The target is a Fido domain-containing protein from Lactobacillales.

Target sequence: MNYLQVEDVVRINTKLISETSQGELIGIKDATALDMAINQPKQIVYGEELYPTIYDKAAILAINLAKKHPFQNANKRTALVSMIVFFTINGYTTNFERKETVQFILDITTSKQDFDTLKRSVTVFLKCSDKIGQHVR

Starting nanobody, numbered sequentially along its chain: QVQLQESGGGLVQPGGSLRLSCAASGSISSFFFMGWYRQAPGKQRELVAAILGSGLKAYADSVKGRFTISRDNAKNTVYLQMNSLKPEDTAVYYCTALFRSSTPEYWGQGTQVTVSS

Computed backbone of the complex, before any changes:
């Protein structure tokens, strides 16, 4: 399993703002939230991974980046791109259309559901989505 | 608050088709996740198909290419078109809805689908 580092996600955030949202403040708003979002997919409890599949890991990464607002701006866009990059560095392809992905991350961000319910629903959806595939050999 | 009413289940021969409907007592235009789960005797409940508020769709591998989920917001209804049915599709099918609000996840009562000669 290949993981994003804090530096990777910071670079994604900076590039998104520079290319699509000139004038928005670039920077980290909550470094603790950022560090937790990046490392939570790796979390082990009682010798077992708390988030065992790539879909569990991708879901938690996207949810935390979107909802915990670790950056000054572009948290939703950063969450989406980080999730896609996470799949890509692990040998998966994604085929989400732009409008679909924007609405997907907005629904996550605006959800008032408890964390476990939201995470379960996002994980199951990602696992079964026809927009995510592995490379054919 | 929201009640889900499934219909369209029944007995069908292998290779046949059924269309399940899930009518909601209120608007479904603001849902986050709506979908269909199924549970066969002695098996765990599994996702069959889902549609998000965004319009994104997901299908279990076992039904891809055979089942299609859709929605009609004007009728507050989600549909599951099931084609090329197989005996292994035999199960109770449950409609579910999850809204962006803090309301609980809603479930229908279930509808039986039986695929048998």
């Amino acid at each position: 399993m290949n993981y994003l580092q804090v530096e990777d996600v910071v670079r994604i955030n900076t590039k998104l703002i520079s290319e699509t949202s000139q004038g928005e403040l670039i920077g980290i708003k909550d470094a603790t939230a950022l560090d937790m979002a990046i490392n939570q997919p790796k979390q082990i409890v009682y010798g077992e991974e708390l988030y065992p599949t790539i879909y569990d890991k991708a879901a938690i990464l996207a949810i935390n980046l979107a909802k915990k607002h670790p950056f000054q701006n572009a948290n939703k866009r950063t969450a989406l791109v980080s999730m896609i990059v996470f799949f890509t560095i692990n040998g998966y392809t994604t085929n989400f259309e732009r409008k679909e992905t924007v609405q997907f991350i907005l629904d996550i961000t605006t959800s008032k559901q408890d964390f476990d319910t939201l995470k379960r629903s996002v994980t199951v959806f990602l696992k079964c989505s026809d927009k995510i595939g592995q490379h054919v050999r | 608050q929201v009640q889900l009413q499934e219909s369209g289940g029944g007995l069908v021969q292998p290779g046949g088709s059924l269309r399940l409907s899930c009518a909601a007592s209120g608007s479904i235009s603001s849902f986050f996740f709506m979908g269909w789960y199924r549970q066969a005797p002695g098996k765990q409940r599994e996702l069959v198909a889902a549609i998000l508020g965004s319009g994104l769709k997901a299908y279990a591998d076992s039904v891809k290419g055979r089942f299609t989920i859709s929605r009609d917001n004007a009728k507050n209804t989600v549909y599951l078109q099931m084609n090329s049915l197989k005996p292994e599709d035999t199960a109770v099918y449950y409609c579910t809805a999850l809204f962006r609000s803090s309301t609980p996840e809603y479930w229908g009562q279930g509808t039986q689908v039986t695929v048998s000669s």

All structures and binding effects here are computed predictions, and experiments might show something different.

## Candidate 1

What happens when F99S trades an aromatic ring in the binder's CDR3 for a small hydroxyl?

Result: Predicted binding is improved, and this becomes the parent, the design on which further mutations are made. Ser99 keeps the backbone hydrogen bond to target Gln113, so the ring appears dispensable. Elsewhere, binder Phe33 gains contact with target Val124.

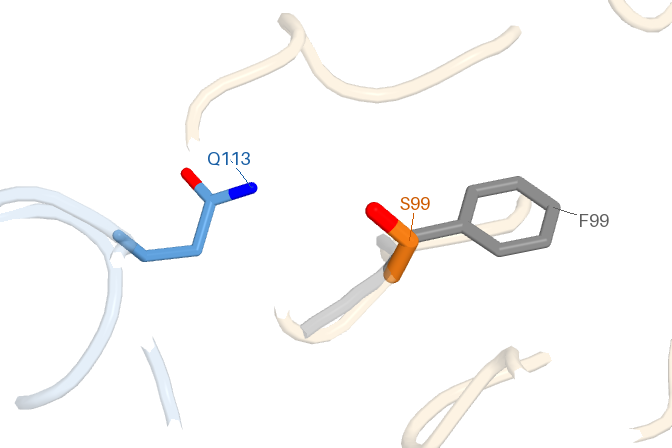
F99S beside target Gln113, with the old side chain gray, the new one orange and target residues blue. Throughout, dashed lines are the polar contacts of just the one model drawn; the description keeps to bonds found in a majority of the models.

## Candidate 2

How does S54E, a negative charge in CDR2, fare?

Result: It comes out far behind in the prediction, with no reliable binding pose. Ser54 lies against target Glu100 and Gln103, where a longer, acidic side chain probably meets crowding and repulsion.

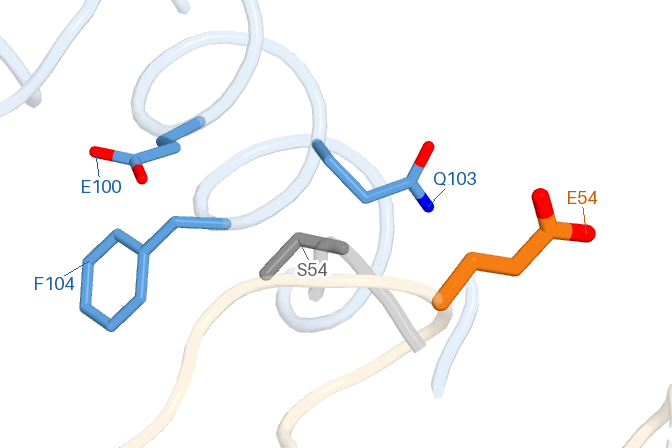
S54E near target Glu100, Gln103 and Phe104.

## Candidate 3

Can an aromatic ring replace CDR3's arginine, as in R100Y?

Result: Predicted affinity falls sharply, and the binder's placement becomes uncertain. Arg100 forms a salt bridge with target Asp107 and a backbone hydrogen bond with target Lys112. Tyrosine cannot supply the charge.

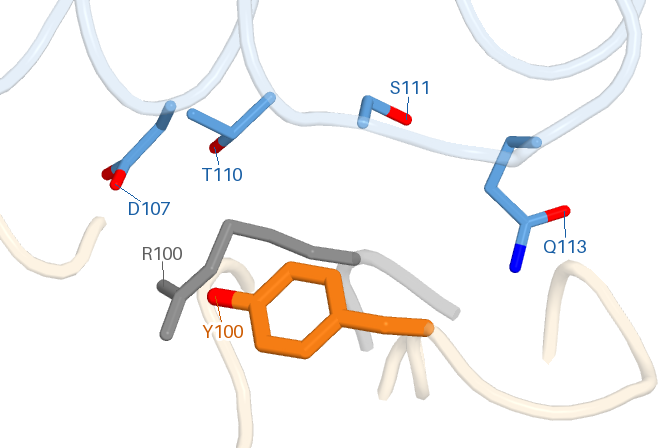
R100Y overlaid on the parent's pose, near target Asp107 and Gln113.

## Candidate 4

What about an aliphatic side chain there, with R100L?

Result: The modelled interaction gets much weaker, again without a dependable pose. Both neutral replacements give up the pairing with target Asp107, suggesting that the charge matters.

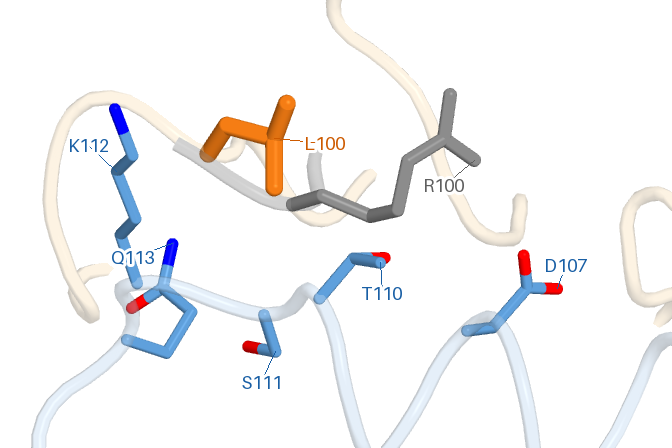
R100L overlaid on the parent's pose, near target Asp107 and Lys112.

## Candidate 5

What does M34L/K57T/T103P do, with a mutation in each CDR?

Result: Predicted binding is essentially unchanged, and the parent stays. Binder position 34 has no lasting target contact, and 57 only grazes the surface. Pro103 loses threonine's backbone hydrogen bond to target Gln113, while another such bond shifts from binder Ser101 to Ser102.

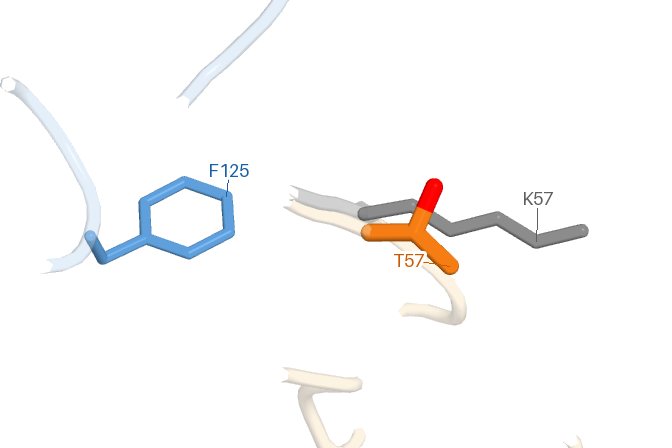
K57T beside target Phe125.

## Candidate 6

How does G53S/L56K/L98I fare, making CDR2 more polar and reshaping a CDR3 leucine?

Result: The modelled interface deteriorates badly, leaving no trustworthy pose. Leu56 nestles among target Phe96, Phe104 and Phe125, near Lys131. Burying a charge there is plausibly costly, though the other mutations may contribute.

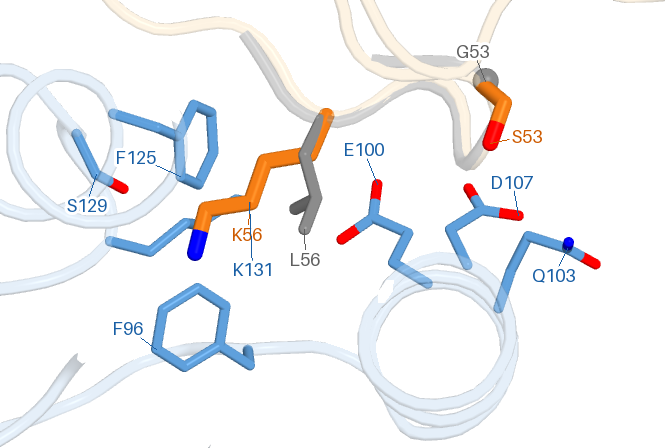
G53S/L56K overlaid on the parent's pose, near target Phe96, Gln103 and Phe125.

## Candidate 7

What follows when S54Y/A58L/Y59R adds bulk and charge to CDR2?

Result: Predicted binding is greatly reduced, and no clear pose emerges. Ser54 sits against target Glu100 and Gln103, and Ala58 against target Phe125 and Cys128. Larger residues may not fit, but no single mutation can be blamed.

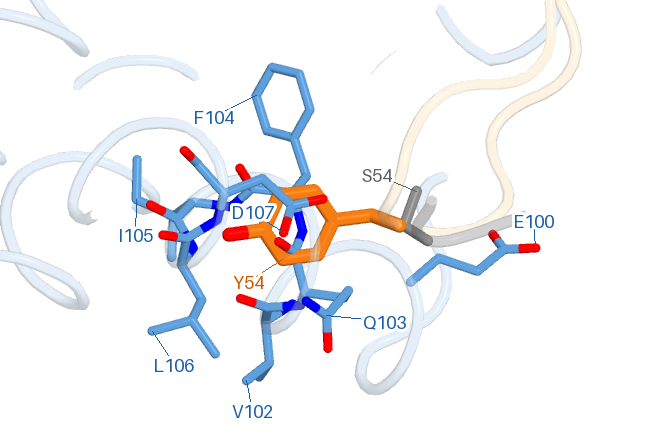
S54Y overlaid on the parent's pose, near target Glu100, Gln103 and Phe104.

## Candidate 8

Does L56F suit the target's cluster of phenylalanines?

Result: Predicted affinity falls steeply, and the binder cannot be placed reliably. Phenylalanine keeps the hydrophobic character of Leu56, so the likely trouble is fitting a broad, rigid ring between the target's own.

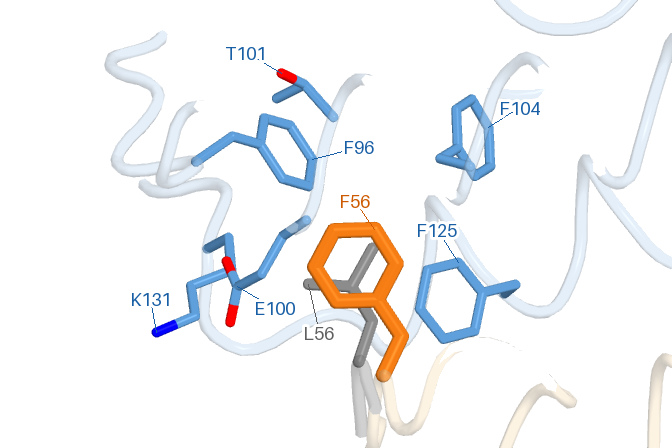
L56F among target Phe96, Phe104 and Phe125.

## Candidate 9

What about L56M/S101T, with methionine at that site and an extra methyl group in CDR3?

Result: The modelled interface improves, giving a new parent. Met56 keeps the contacts with target Phe96, Glu100, Phe104 and Phe125 but leaves Lys131; its flexible chain may fit more easily. Backbone hydrogen bonding to target Gln113 moves from binder positions 101 and 103 to Ser102, and binder Phe32 reaches target Ser111 and Gln113. Either mutation could be responsible.

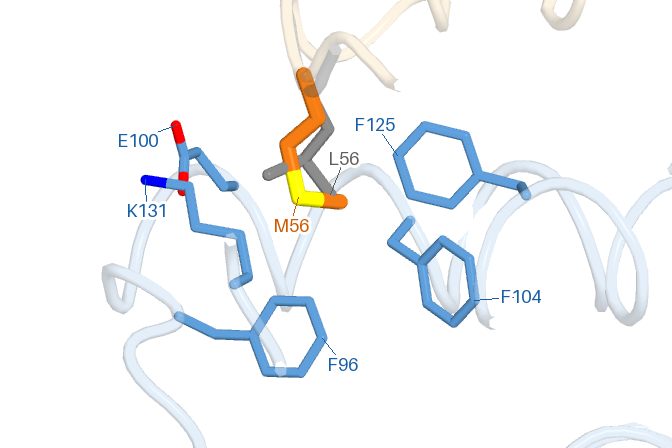
L56M among target Phe96, Phe104 and Phe125.

## Candidate 10

What comes of F33T/S54D/S102R, which removes a CDR1 ring and adds opposite charges?

Result: This candidate lands far behind in the prediction, its pose unresolved. Threonine probably covers target Ser121 and Val124 less well than Phe33, and Asp54 again brings an acid toward target Glu100. Neither effect is separable from that of S102R.

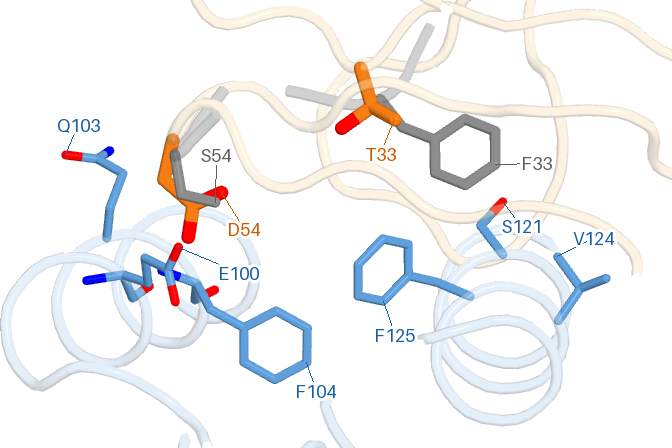
F33T/S54D overlaid on the parent's pose, near target Glu100, Ser121 and Val124.

## Candidate 11

How does F32Y/L52I/A58D affect the nonpolar contacts of CDR1 and CDR2?

Result: Predicted binding is strongly reduced, with no convincing pose. In the parent, Phe32 touches target Leu118, and Leu52 meets target Phe104 and Phe125. Both fits could suffer, while Asp58 would press a charge against target Phe125 and Cys128.

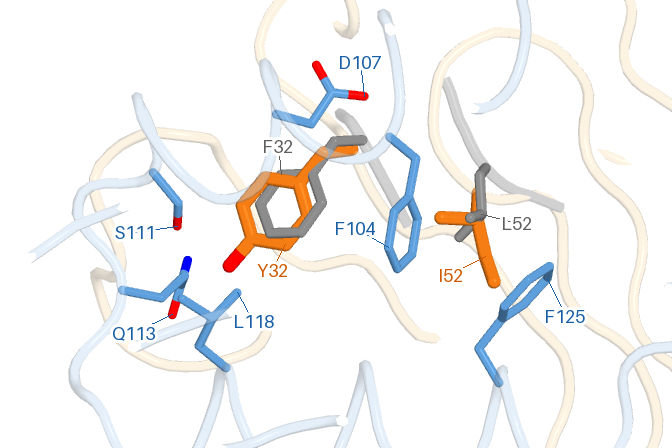
F32Y/L52I overlaid on the parent's pose, near target Phe104, Leu118 and Phe125.

## Candidate 12

What if I28L/T103P/P104A alters CDR1 and moves CDR3's proline one place earlier?

Result: Predicted affinity rises, and this becomes the parent. Ala104 has the backbone NH that proline lacks and gains a backbone hydrogen bond to target Gln113, while Pro103 rests on target Lys112. That may outweigh losing binder Arg100's backbone bond to Lys112 and binder Phe32's contact with target Ser111. Position 28 makes no persistent target contact.

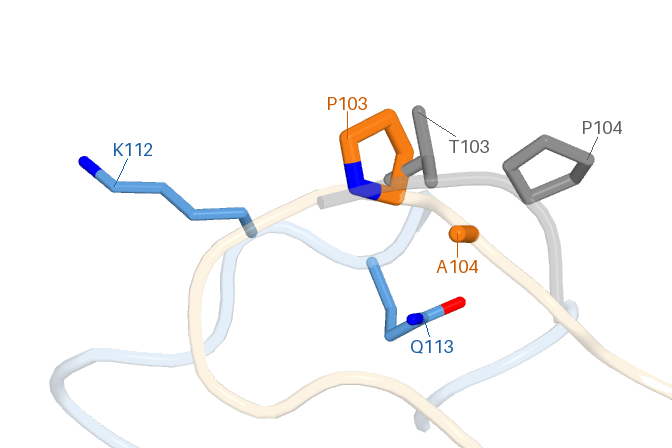
T103P/P104A beside target Lys112 and Gln113.

## Candidate 13

Is there room in CDR3 for S102W?

Result: The modelled interaction gets far weaker, and the pose is uncertain. Ser102 bonds to target Gln113 through the backbone, which tryptophan could also do, so its bulk may be disturbing the loop.

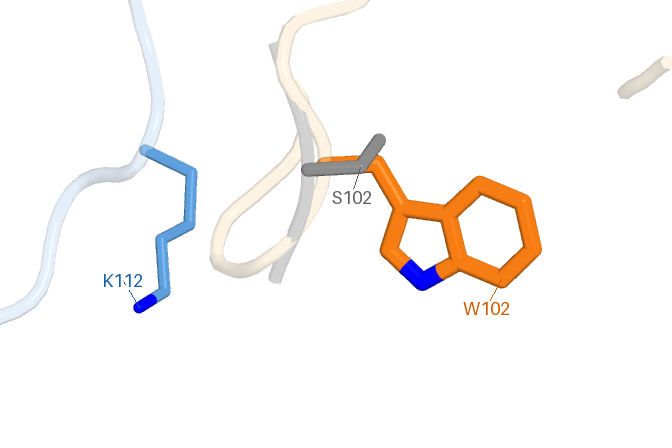
S102W beside target Lys112.

## Candidate 14

What does A58L/Y59W do by enlarging neighbouring CDR2 residues?

Result: The modelled interface deteriorates markedly. Leu58 adds contacts with target Val124 and Ser129, and Trp59 keeps the backbone bond to target Cys128. However, binder Phe32, Phe33 and Leu52 lose target Leu118, Ser121 and Phe104, respectively. Local bulk seems to unseat packing elsewhere.

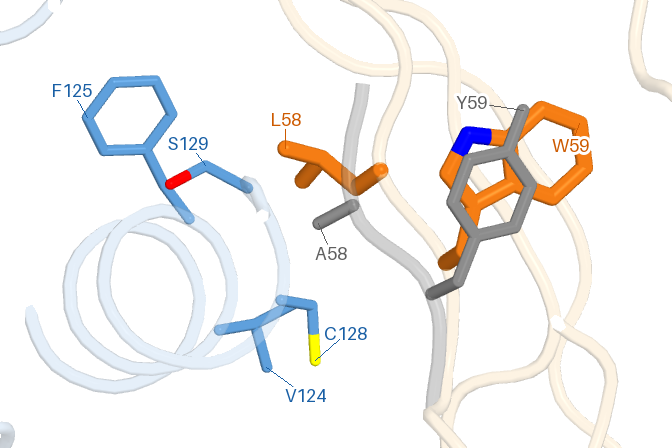
A58L/Y59W near target Val124, Phe125 and Cys128.

## Candidate 15

How does K57E/L98I/T101E fare, combining peripheral acids with a leucine isomer?

Result: It comes out behind in the prediction. Ile98 still meets target Gln113 and Thr117, and both glutamates only brush the target. These nearly unchanged contacts do not explain the loss.

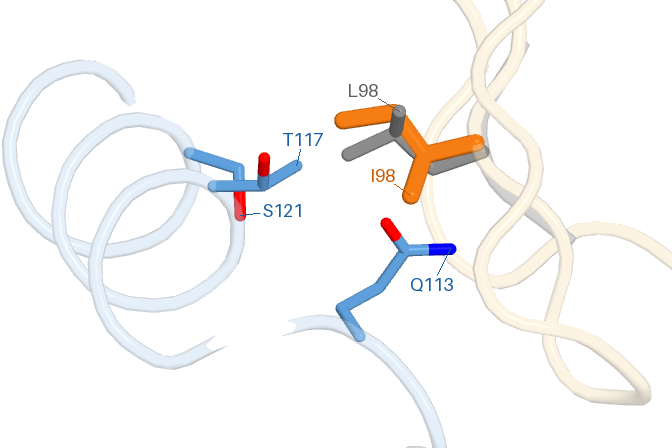
L98I near target Gln113, Thr117 and Ser121.

## Candidate 16

What happens when F33Y/Y59D adds a hydroxyl to CDR1 and an acid to CDR2?

Result: Predicted affinity falls a long way. Tyr33 loses target Val124, although Asp59 keeps its backbone bond to target Cys128 and binder Lys64 gains a hydrogen bond there. Poorer nonpolar packing is one possible cause.

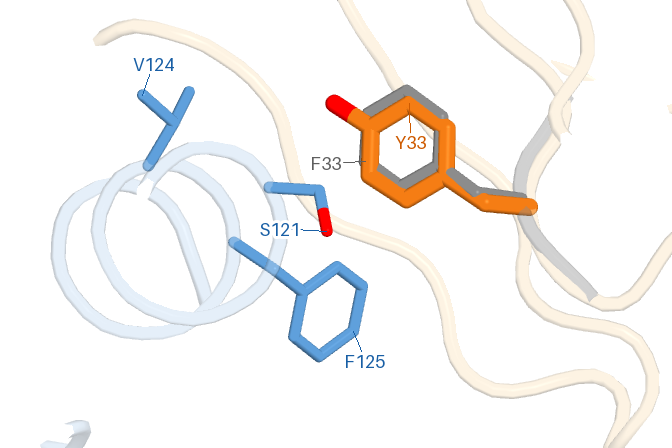
F33Y near target Ser121, Val124 and Phe125.

## Candidate 17

What is the effect of S54Q/G55L/A104G, enlarging CDR2 residues while trimming CDR3?

Result: Predicted binding is much reduced. Gln54 loses target Glu100 and Gln103, and binder Phe33 loses target Val124. New contacts, including Leu55 with target Lys99, apparently cannot compensate. Gly104 retains the backbone bond to target Gln113.

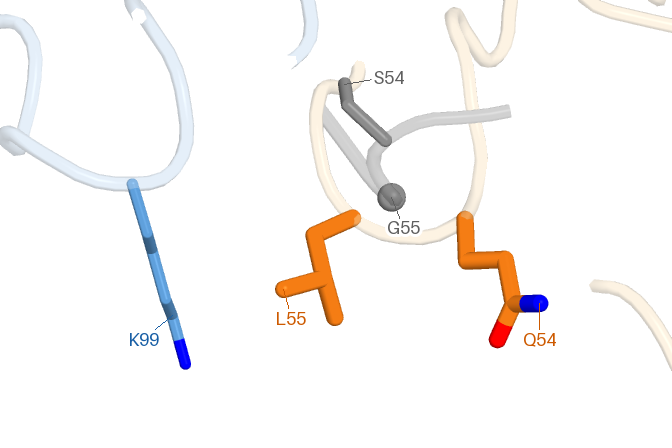
S54Q/G55L near target Lys99, with the parent overlaid on the new pose.

## What the predictions favor

Candidate 12 is the best design, far ahead of the start in the prediction. It carries I28L/L56M/F99S/S101T/T103P/P104A.

Final sequence: QVQLQESGGGLVQPGGSLRLSCAASGSLSSFFFMGWYRQAPGKQRELVAAILGSGMKAYADSVKGRFTISRDNAKNTVYLQMNSLKPEDTAVYYCTALSRTSPAEYWGQGTQVTVSS

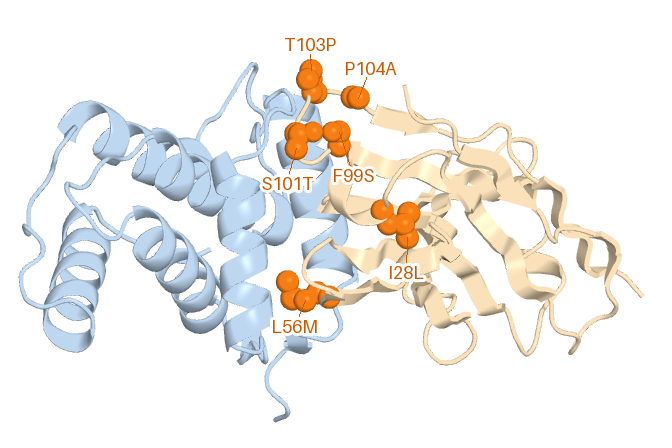
The final complex, with the target pale blue, the binder pale orange and mutated side chains as orange spheres.

The predictions favor a closely fitted hydrophobic face. Binder Leu52 and Met56 meet the target's phenylalanine cluster, where position 56 suits methionine or leucine over an aromatic ring. Binder Phe32 covers target Leu118, Phe33 and framework Leu47 cover target Val124, and a small Ala58 sits beside Tyr59's backbone bond to target Cys128.

In CDR3, they favor Arg100 opposite target Asp107, and a loop that lets Ser99, Ser102 and Ala104 make backbone hydrogen bonds to target Gln113. Binder Glu105 also pairs with target Arg120, though its importance is untested.

The changes to avoid are neutral replacements for binder Arg100, an acid at 54, and large rings at 56 or 102. Combined mutations also argue, less directly, against bulk at 54 or 58, charge at 56 or 58, and polar replacements for Phe33.